# Side-chain chemistry at a minibinder interface with LevR

The site considered here, on the transcriptional regulatory protein LevR from Eubacteriales, is a largely helical surface where nonpolar side chains lie among charged and polar ones. A binder must cover the nonpolar patches without crowding them or leaving polar groups buried and unpaired. All structures and binding outcomes below are computational predictions, and none has been measured.

Target sequence: MYRIFSKVAGHDQIKLINDSIVKNFSLTRVIDSLTILDSNKIIERIEDGINEFENNQKRKIPNDKKIALYVHLSCMVERLVRQAEIEEYTDLNLLIEEHQSEIKLIKNSFSVIEKSYSVQIPIAEIGYIYNIIYGPIQ

Starting 69-residue minibinder: MSEEERREVLSDLALLLRTYRHLIRNPHEFPLPPPVYDKLVESYEELMEIFNSASPEDQRTVRRMMREM

This is the structural model for those sequences.
């Protein structure tokens, strides 16, 4: 527990606690459960992929989807490094036929991960990234 | 602190609660290894403890934000 939680009280205490927890929960806690990889490097590479995606479209990814991306992609990189990638995606042929441009953009945007970890992101894994970016959060 | 700063804090809490709840409830769409899923549930429960320690007014605001997002 950070020292700031033990020293802050009242209204300002709630703000400081929430700011610290937001930073820790969205990145550190989930990524620290990954035992092989440097969490700072993973966070940086995912951020690079998100920035590339946003730069290539006139669209910002909403913050809730970004949090979901950090959680999911950290697990995906761990899977890819362990050669345990997800191979199945429901209605994969439909995804490819109807959303080819989005799939290509995702693959290209996250190529920095492929280079940094010497892995390839297979089409089924791209499907789950597609779900986060283009699907509803509720 | 200003009302706007308070709203931003409550919005961040709403964002995390909504997102983690969605991931936990939809494991078929967002598959996670069991240890990671367990950590996500633990993190969600800690966020809920923070929510439960907030005033009733702040709790109502967070719940409203979660419904509107």
């Amino acid at each position: 527990m950070y020292r700031i939680f033990s020293k802050v009280a009242g209204h300002d205490q709630i703000k400081l606690i929430n700011d610290s927890i937001v930073k820790n929960f969205s990145l550190t806690r989930v990524i620290d459960s990954l035992t092989i990889l440097d969490s700072n490097k993973i966070i940086e590479r995912i951020e690079d992929g998100i920035n590339e995606f946003e730069n290539n479209q006139k669209r910002k990814i909403p913050n809730d989807k970004k949090i979901a991306l950090y959680v999911h992609l950290s697990c995906m990189v761990e899977r890819l490094v362990r050669q345990a990638e997800i191979e199945e995606y429901t209605d994969l042929n439909l995804l490819i036929e109807e959303h080819q441009s989005e799939i290509k953009l995702i693959k290209n945007s996250f190529s920095v991960i492929e280079k940094s970890y010497s892995v390839q992101i297979p089409i089924a894994e791209i499907g789950y990234i597609y779900n986060i970016i283009y699907g509803p959060i509720q | 602190m200003s009302e706007e700063e308070r709203r931003e804090v409550l919005s961040d809490l709403a964002l995390l609660l909504r997102t983690y709840r969605h991931l936990i409830r939809n494991p078929h769409e967002f598959p996670l290894p069991p240890p990671v899923y367990d950590k996500l549930v633990e993190s969600y429960e800690e966020l809920m403890e923070i929510f439960n320690s907030a005033s009733p007014e702040d709790q109502r605001t967070v719940r409203r934000m979660m419904r509107e997002m």

Each candidate carries one mutation in the binder and is compared with the parent sequence, meaning the best design up to that point.

## Helices 1 and 2

H22S, in helix 1, comes out behind in the prediction. Binder His22 lies against target Ile137 and Gln138 and hydrogen-bonds to the Gln138 backbone. Serine may be too short to cover these residues, but the candidate has no reliably placed complex to confirm this.

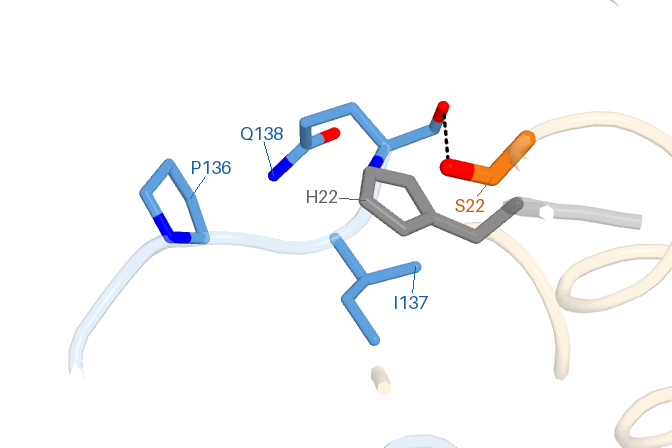
H22S beside target Pro136, Ile137 and Gln138, with the old side chain in gray, the new one in orange and target residues in blue. In every panel, a dashed line is a polar contact in that particular model; the text counts only contacts that most of the models share.

With L47F, in helix 2, computed binding goes down. Binder Leu47 makes a nonpolar contact with target Ile21. A rigid aromatic ring may fit that space poorly, although the mutant's position on the target is too uncertain to tell.

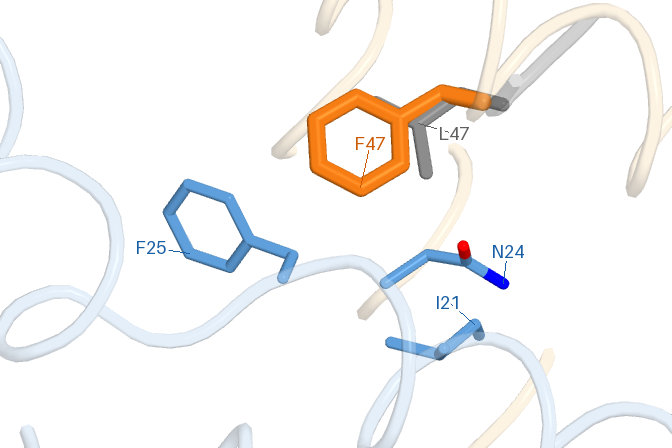
L47F with target Ile21, Asn24 and Phe25.

T19F, in helix 1, scores below the parent sequence. Binder Thr19 sits against target Asp64 and Ile67, where the much larger phenylalanine could cause crowding. Again, no dependable binding arrangement emerges.

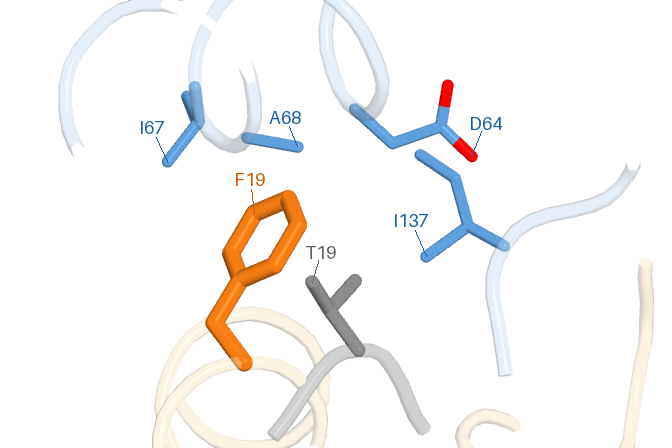
T19F with target Asp64, Ile67, Ala68 and Ile137.

R21T, in the same helix, is predicted to be damaging. Binder Arg21 only grazes target Gln138, so its contacts do not explain why the complex becomes uncertain. Threonine's lower helix propensity is one possible cause.

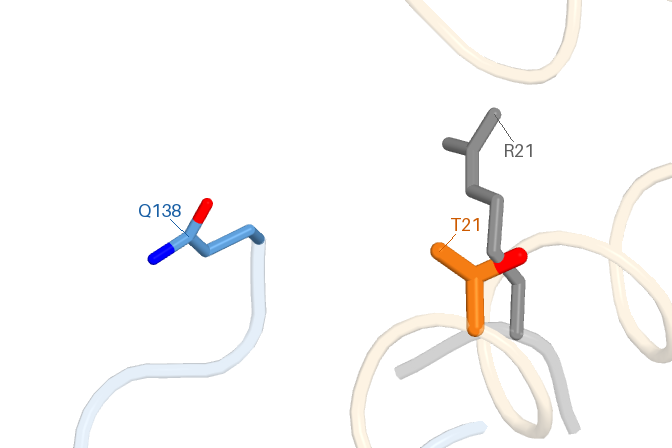
R21T with target Gln138.

## The connecting loop and neighbouring helix positions

P31Q, in the loop between helices 1 and 2, comes out far ahead in the prediction. Binder Gln31 keeps proline's contacts with target Ile86 and Tyr128, adds a hydrogen bond to Tyr128, and forms another from its own backbone to target Arg79. The backbone of binder Phe30 also gains a bond to target His72. Replacing proline frees a backbone NH and relaxes the loop, which plausibly allows this pairing. P31Q enters the parent sequence.

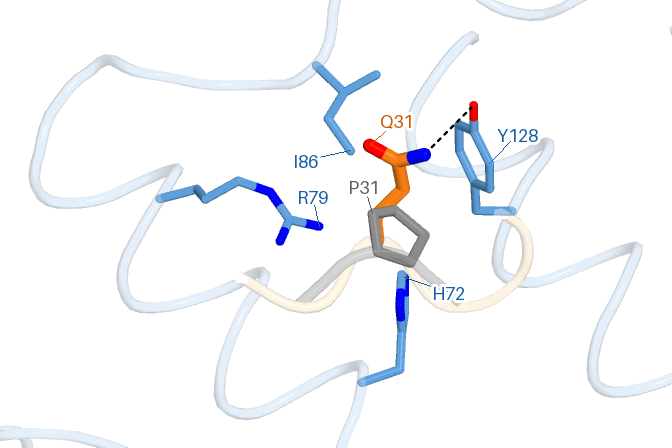
P31Q with target His72, Arg79, Ile86 and Tyr128.

E29R, also in the loop, scores above the new parent sequence. Binder Glu29 only brushes the target, whereas arginine hydrogen-bonds to the target's Asn131 side chain and the backbones of Asn131 and Pro136. Binder His22 loses its bond to target Gln138. The predicted gain could reflect either the new bonds or the removal of glutamate. E29R is carried forward.

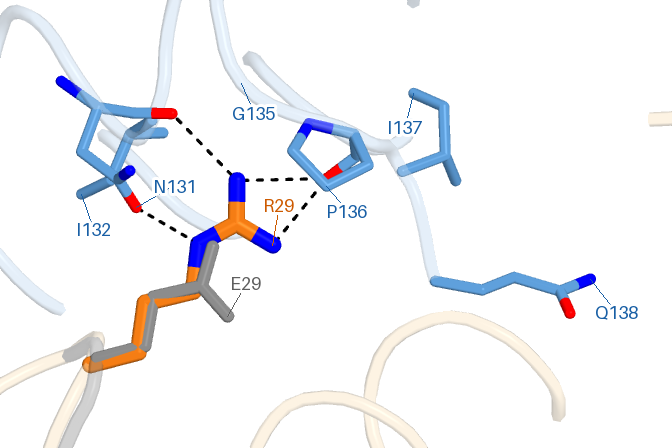
E29R with target Asn131, Ile132 and Gly135 through Gln138.

For L13Y, in helix 1, computed binding goes down. Binder Leu13 rests against target Ile21, but tyrosine finds no lasting partner. Binder Arg6 and Val9 also lose contacts with target Ile14, Ile17 and Asn18, suggesting that the ring disturbs how this end of the helix sits. Leucine stays.

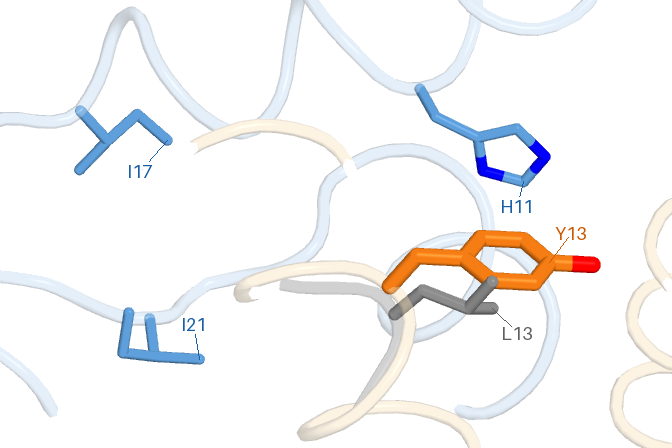
L13Y with target His11, Ile17 and Ile21.

The loop mutation P33L is predicted to be advantageous. Leucine keeps proline's contact with target Cys75 and also reaches target Glu78. Binder Leu32 now settles against target Val71 and Cys75, and the backbone of binder Pro35 hydrogen-bonds to target Ser33. A longer side chain on a less constrained backbone seems to seat this whole segment more closely. P33L joins P31Q and E29R in the parent sequence.

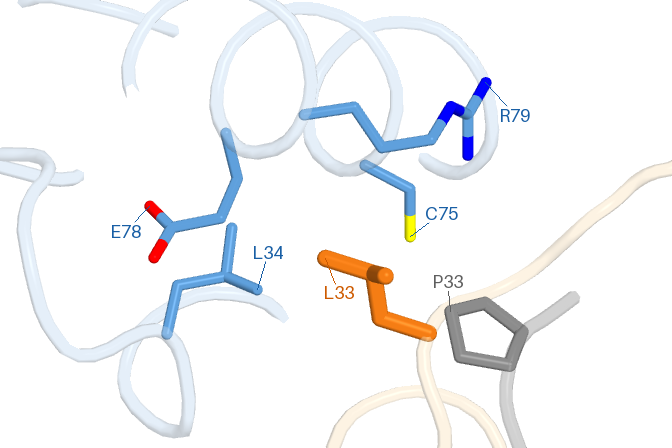
P33L with target Leu34, Cys75, Glu78 and Arg79.

L23A, in helix 1, falls far behind in the prediction. Binder Leu23 touches target Ala68, while alanine makes no persistent contact. Binder Thr19 also loses target Asp64, and binder Arg29 loses a bond to target Asn131. The shorter side chain probably leaves a nonpolar gap that loosens the surrounding interface.

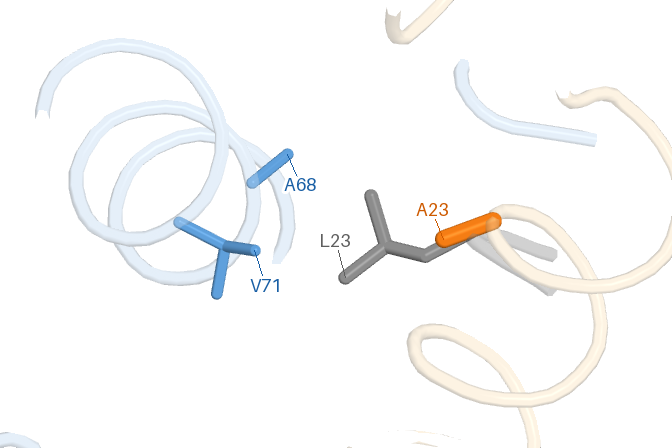
L23A with target Ala68 and Val71.

With L32K, in the loop, computed binding goes down sharply. Lysine abandons leucine's contacts with target Val71 and Cys75 for target Ala84, and the binder shifts. Binder Asp12, Thr19 and Tyr20 lose interactions with target Ile21, Asp64 and Asn24, respectively. Binder Arg18 regains a salt bridge to target Asp64 and contacts with Ile137, without compensating. The nonpolar patch appears to suit a charged side chain poorly.

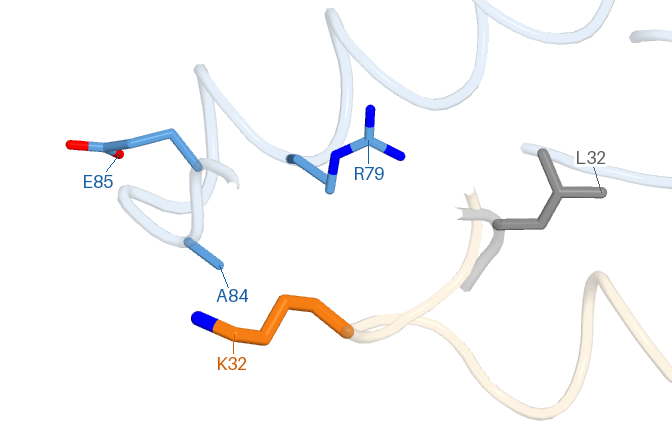
L32K with target Arg79, Ala84 and Glu85, with the old binder laid onto the new pose.

## Contacts along helix 1 and the loop

T19V, in helix 1, is predicted to be tolerated, with no clear gain. Valine resembles threonine in shape and keeps the contacts with target Asp64 and Ile67. Binder Arg18 recovers its salt bridge, while binder Phe30 and Ile50 lose target Ala68 and Ser20. Taken with T19F, this suggests that compact size matters more than the hydroxyl. Threonine is retained.

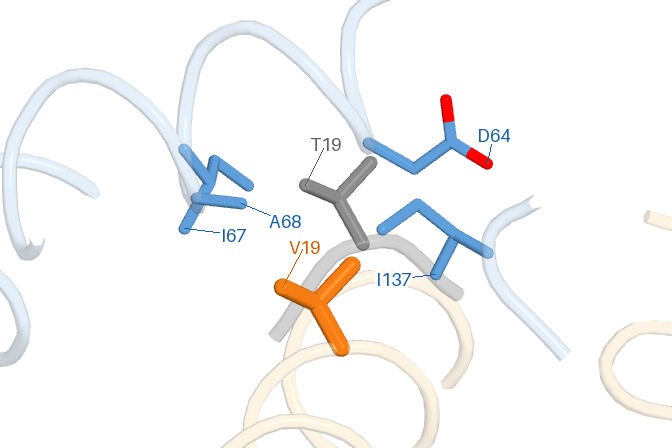
T19V with target Asp64, Ile67, Ala68 and Ile137.

R29A, in the loop, scores level with the parent sequence. Alanine gives up the hydrogen bonds to target Asn131 and Pro136 and only skims target Tyr128. Those bonds therefore look dispensable in this background, and E29R may have helped mainly by removing glutamate. Arginine remains in place.

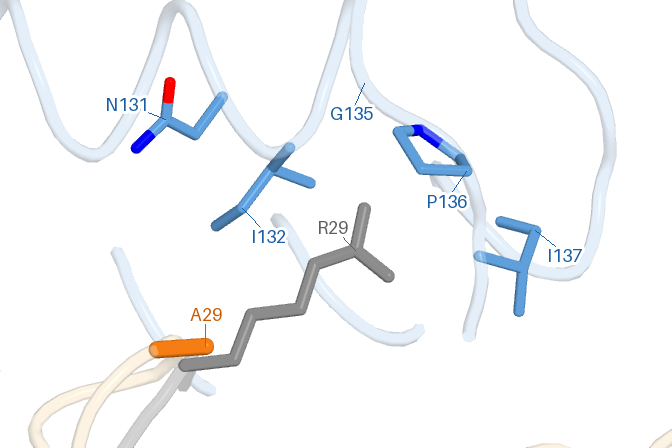
R29A with target Asn131, Ile132, Gly135, Pro136 and Ile137.

V9I, early in helix 1, leaves computed binding about unchanged. Isoleucine keeps valine's contacts with target Ile14 and Asn18 but not Ile17. The extra carbon brings no evident benefit, and valine is kept.

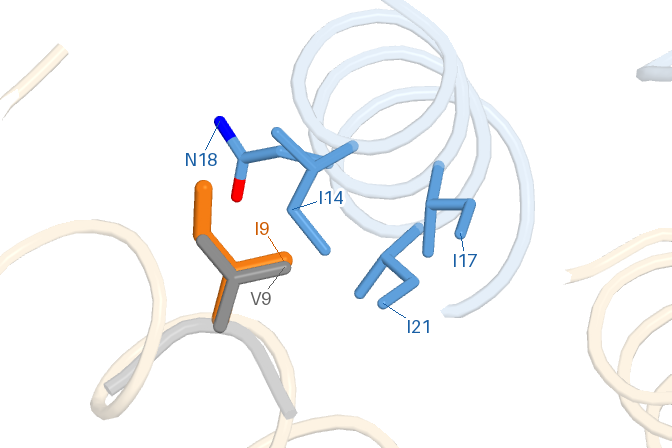
V9I with target Ile14, Ile17, Asn18 and Ile21.

The loop mutation L32H scores far below the parent sequence. Histidine leaves target Val71 and Cys75 to lie against target Arg79. The binder shifts and loses the same Asp12, Thr19 and Tyr20 interactions as with lysine. A polar ring seems no better a substitute for leucine.

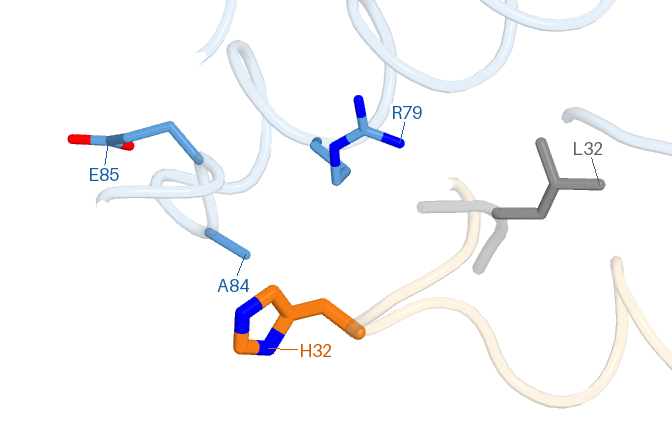
L32H with target Arg79, Ala84 and Glu85, with the old binder laid onto the new pose.

H22F, in helix 1, comes out about even in the prediction and is not adopted. Phenylalanine still covers target Ile137 and Gln138 but cannot make histidine's hydrogen bond, which in this parent sequence goes to the Ile137 backbone. Given the earlier serine result, ring-sized bulk appears more important than that bond.

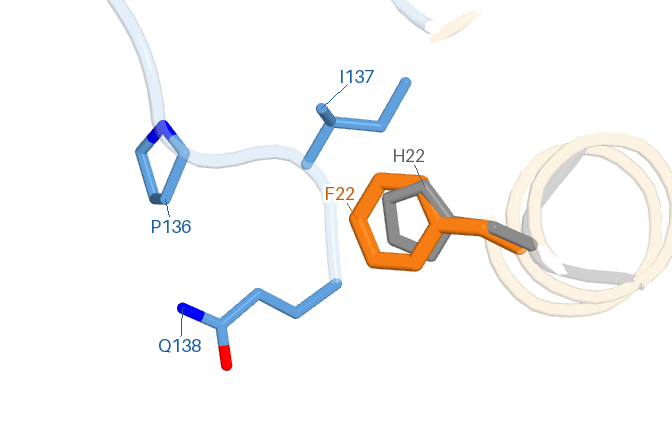
H22F with target Pro136, Ile137 and Gln138.

L32F, in the loop, is predicted to be damaging, though less so than lysine or histidine. Phenylalanine preserves the contacts with target Val71 and Cys75, yet the binder still shifts and sheds the same helix 1 interactions. The three substitutions suggest that this position needs leucine's shape as well as its nonpolar character.

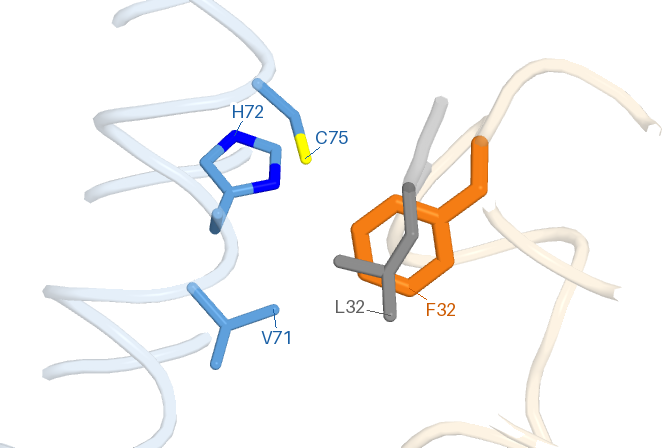
L32F with target Val71, His72 and Cys75.

## Helices 2 and 3

K39L, in helix 2, makes little difference to computed binding. Leucine keeps lysine's contacts with target Arg29 and Val30 and removes a positive charge close to that arginine. New contacts include a hydrogen bond from binder Glu46 to target Asn24. However, binder Glu42 loses its salt bridge to target Arg29, and binder Pro35 and Val36 lose backbone bonds to target Ser33. The changes may cancel, and lysine stays.

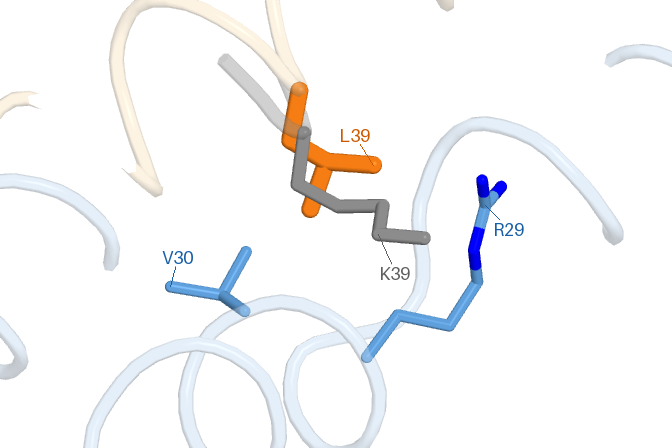
K39L with target Arg29 and Val30.

D58S, in helix 3, is predicted to be neutral and is not carried forward. Binder Asp58 scarcely reaches target Ile14, and serine makes no sustained contact, consistent with a peripheral position.

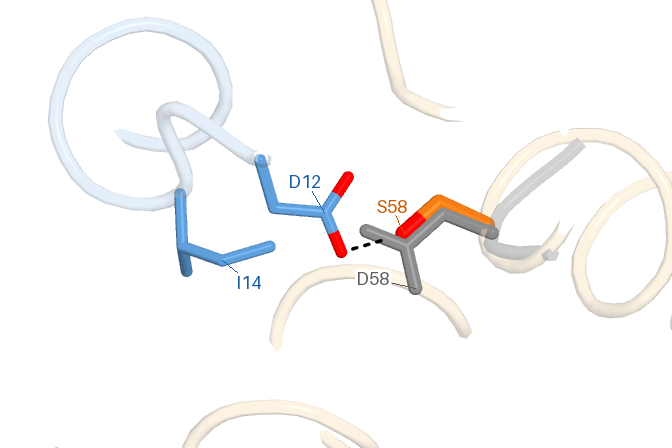
D58S with target Asp12 and Ile14.

## The interface as a whole

The best design combines E29R, P31Q and P33L. It comes out far ahead of the starting design in the prediction, and its interface is modelled with confidence.

Final sequence: MSEEERREVLSDLALLLRTYRHLIRNPHRFQLLPPVYDKLVESYEELMEIFNSASPEDQRTVRRMMREM

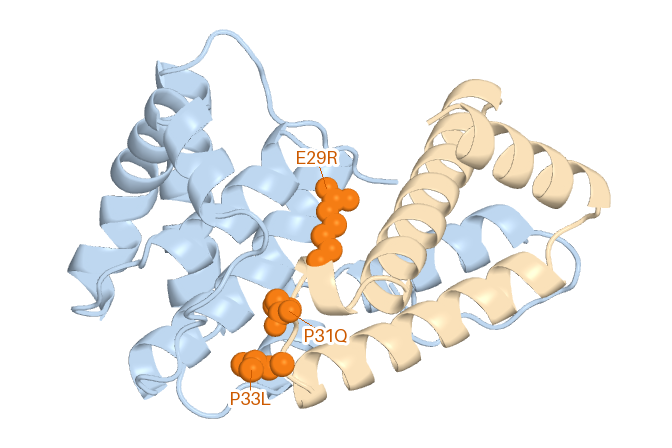
The final complex, with the target in pale blue, the binder in pale orange and side chains that differ from the start as orange spheres.

The predictions favor a binder loop that combines backbone hydrogen bonds to target His72 and Arg79 with nonpolar cover of target Val71 and Cys75. Glutamine at binder position 31 and leucine at 33 are preferred to proline, and position 32 calls for leucine over charged, polar or aromatic replacements. At position 29, arginine and alanine serve about equally, while glutamate is best avoided.

Along the binder's helices, the predictions favor Leu23 against target Ala68, and Leu13 and Leu47 against target Ile21. Position 19 suits a small branched side chain beside target Asp64 and Ile67, and position 22 suits a ring over target Ile137 and Gln138. Binder positions 9, 39 and 58 tolerate the substitutions tried. The changes to avoid are large aromatic rings at 13, 19, 32 and 47, small side chains at 22 and 23, and threonine in place of binder Arg21.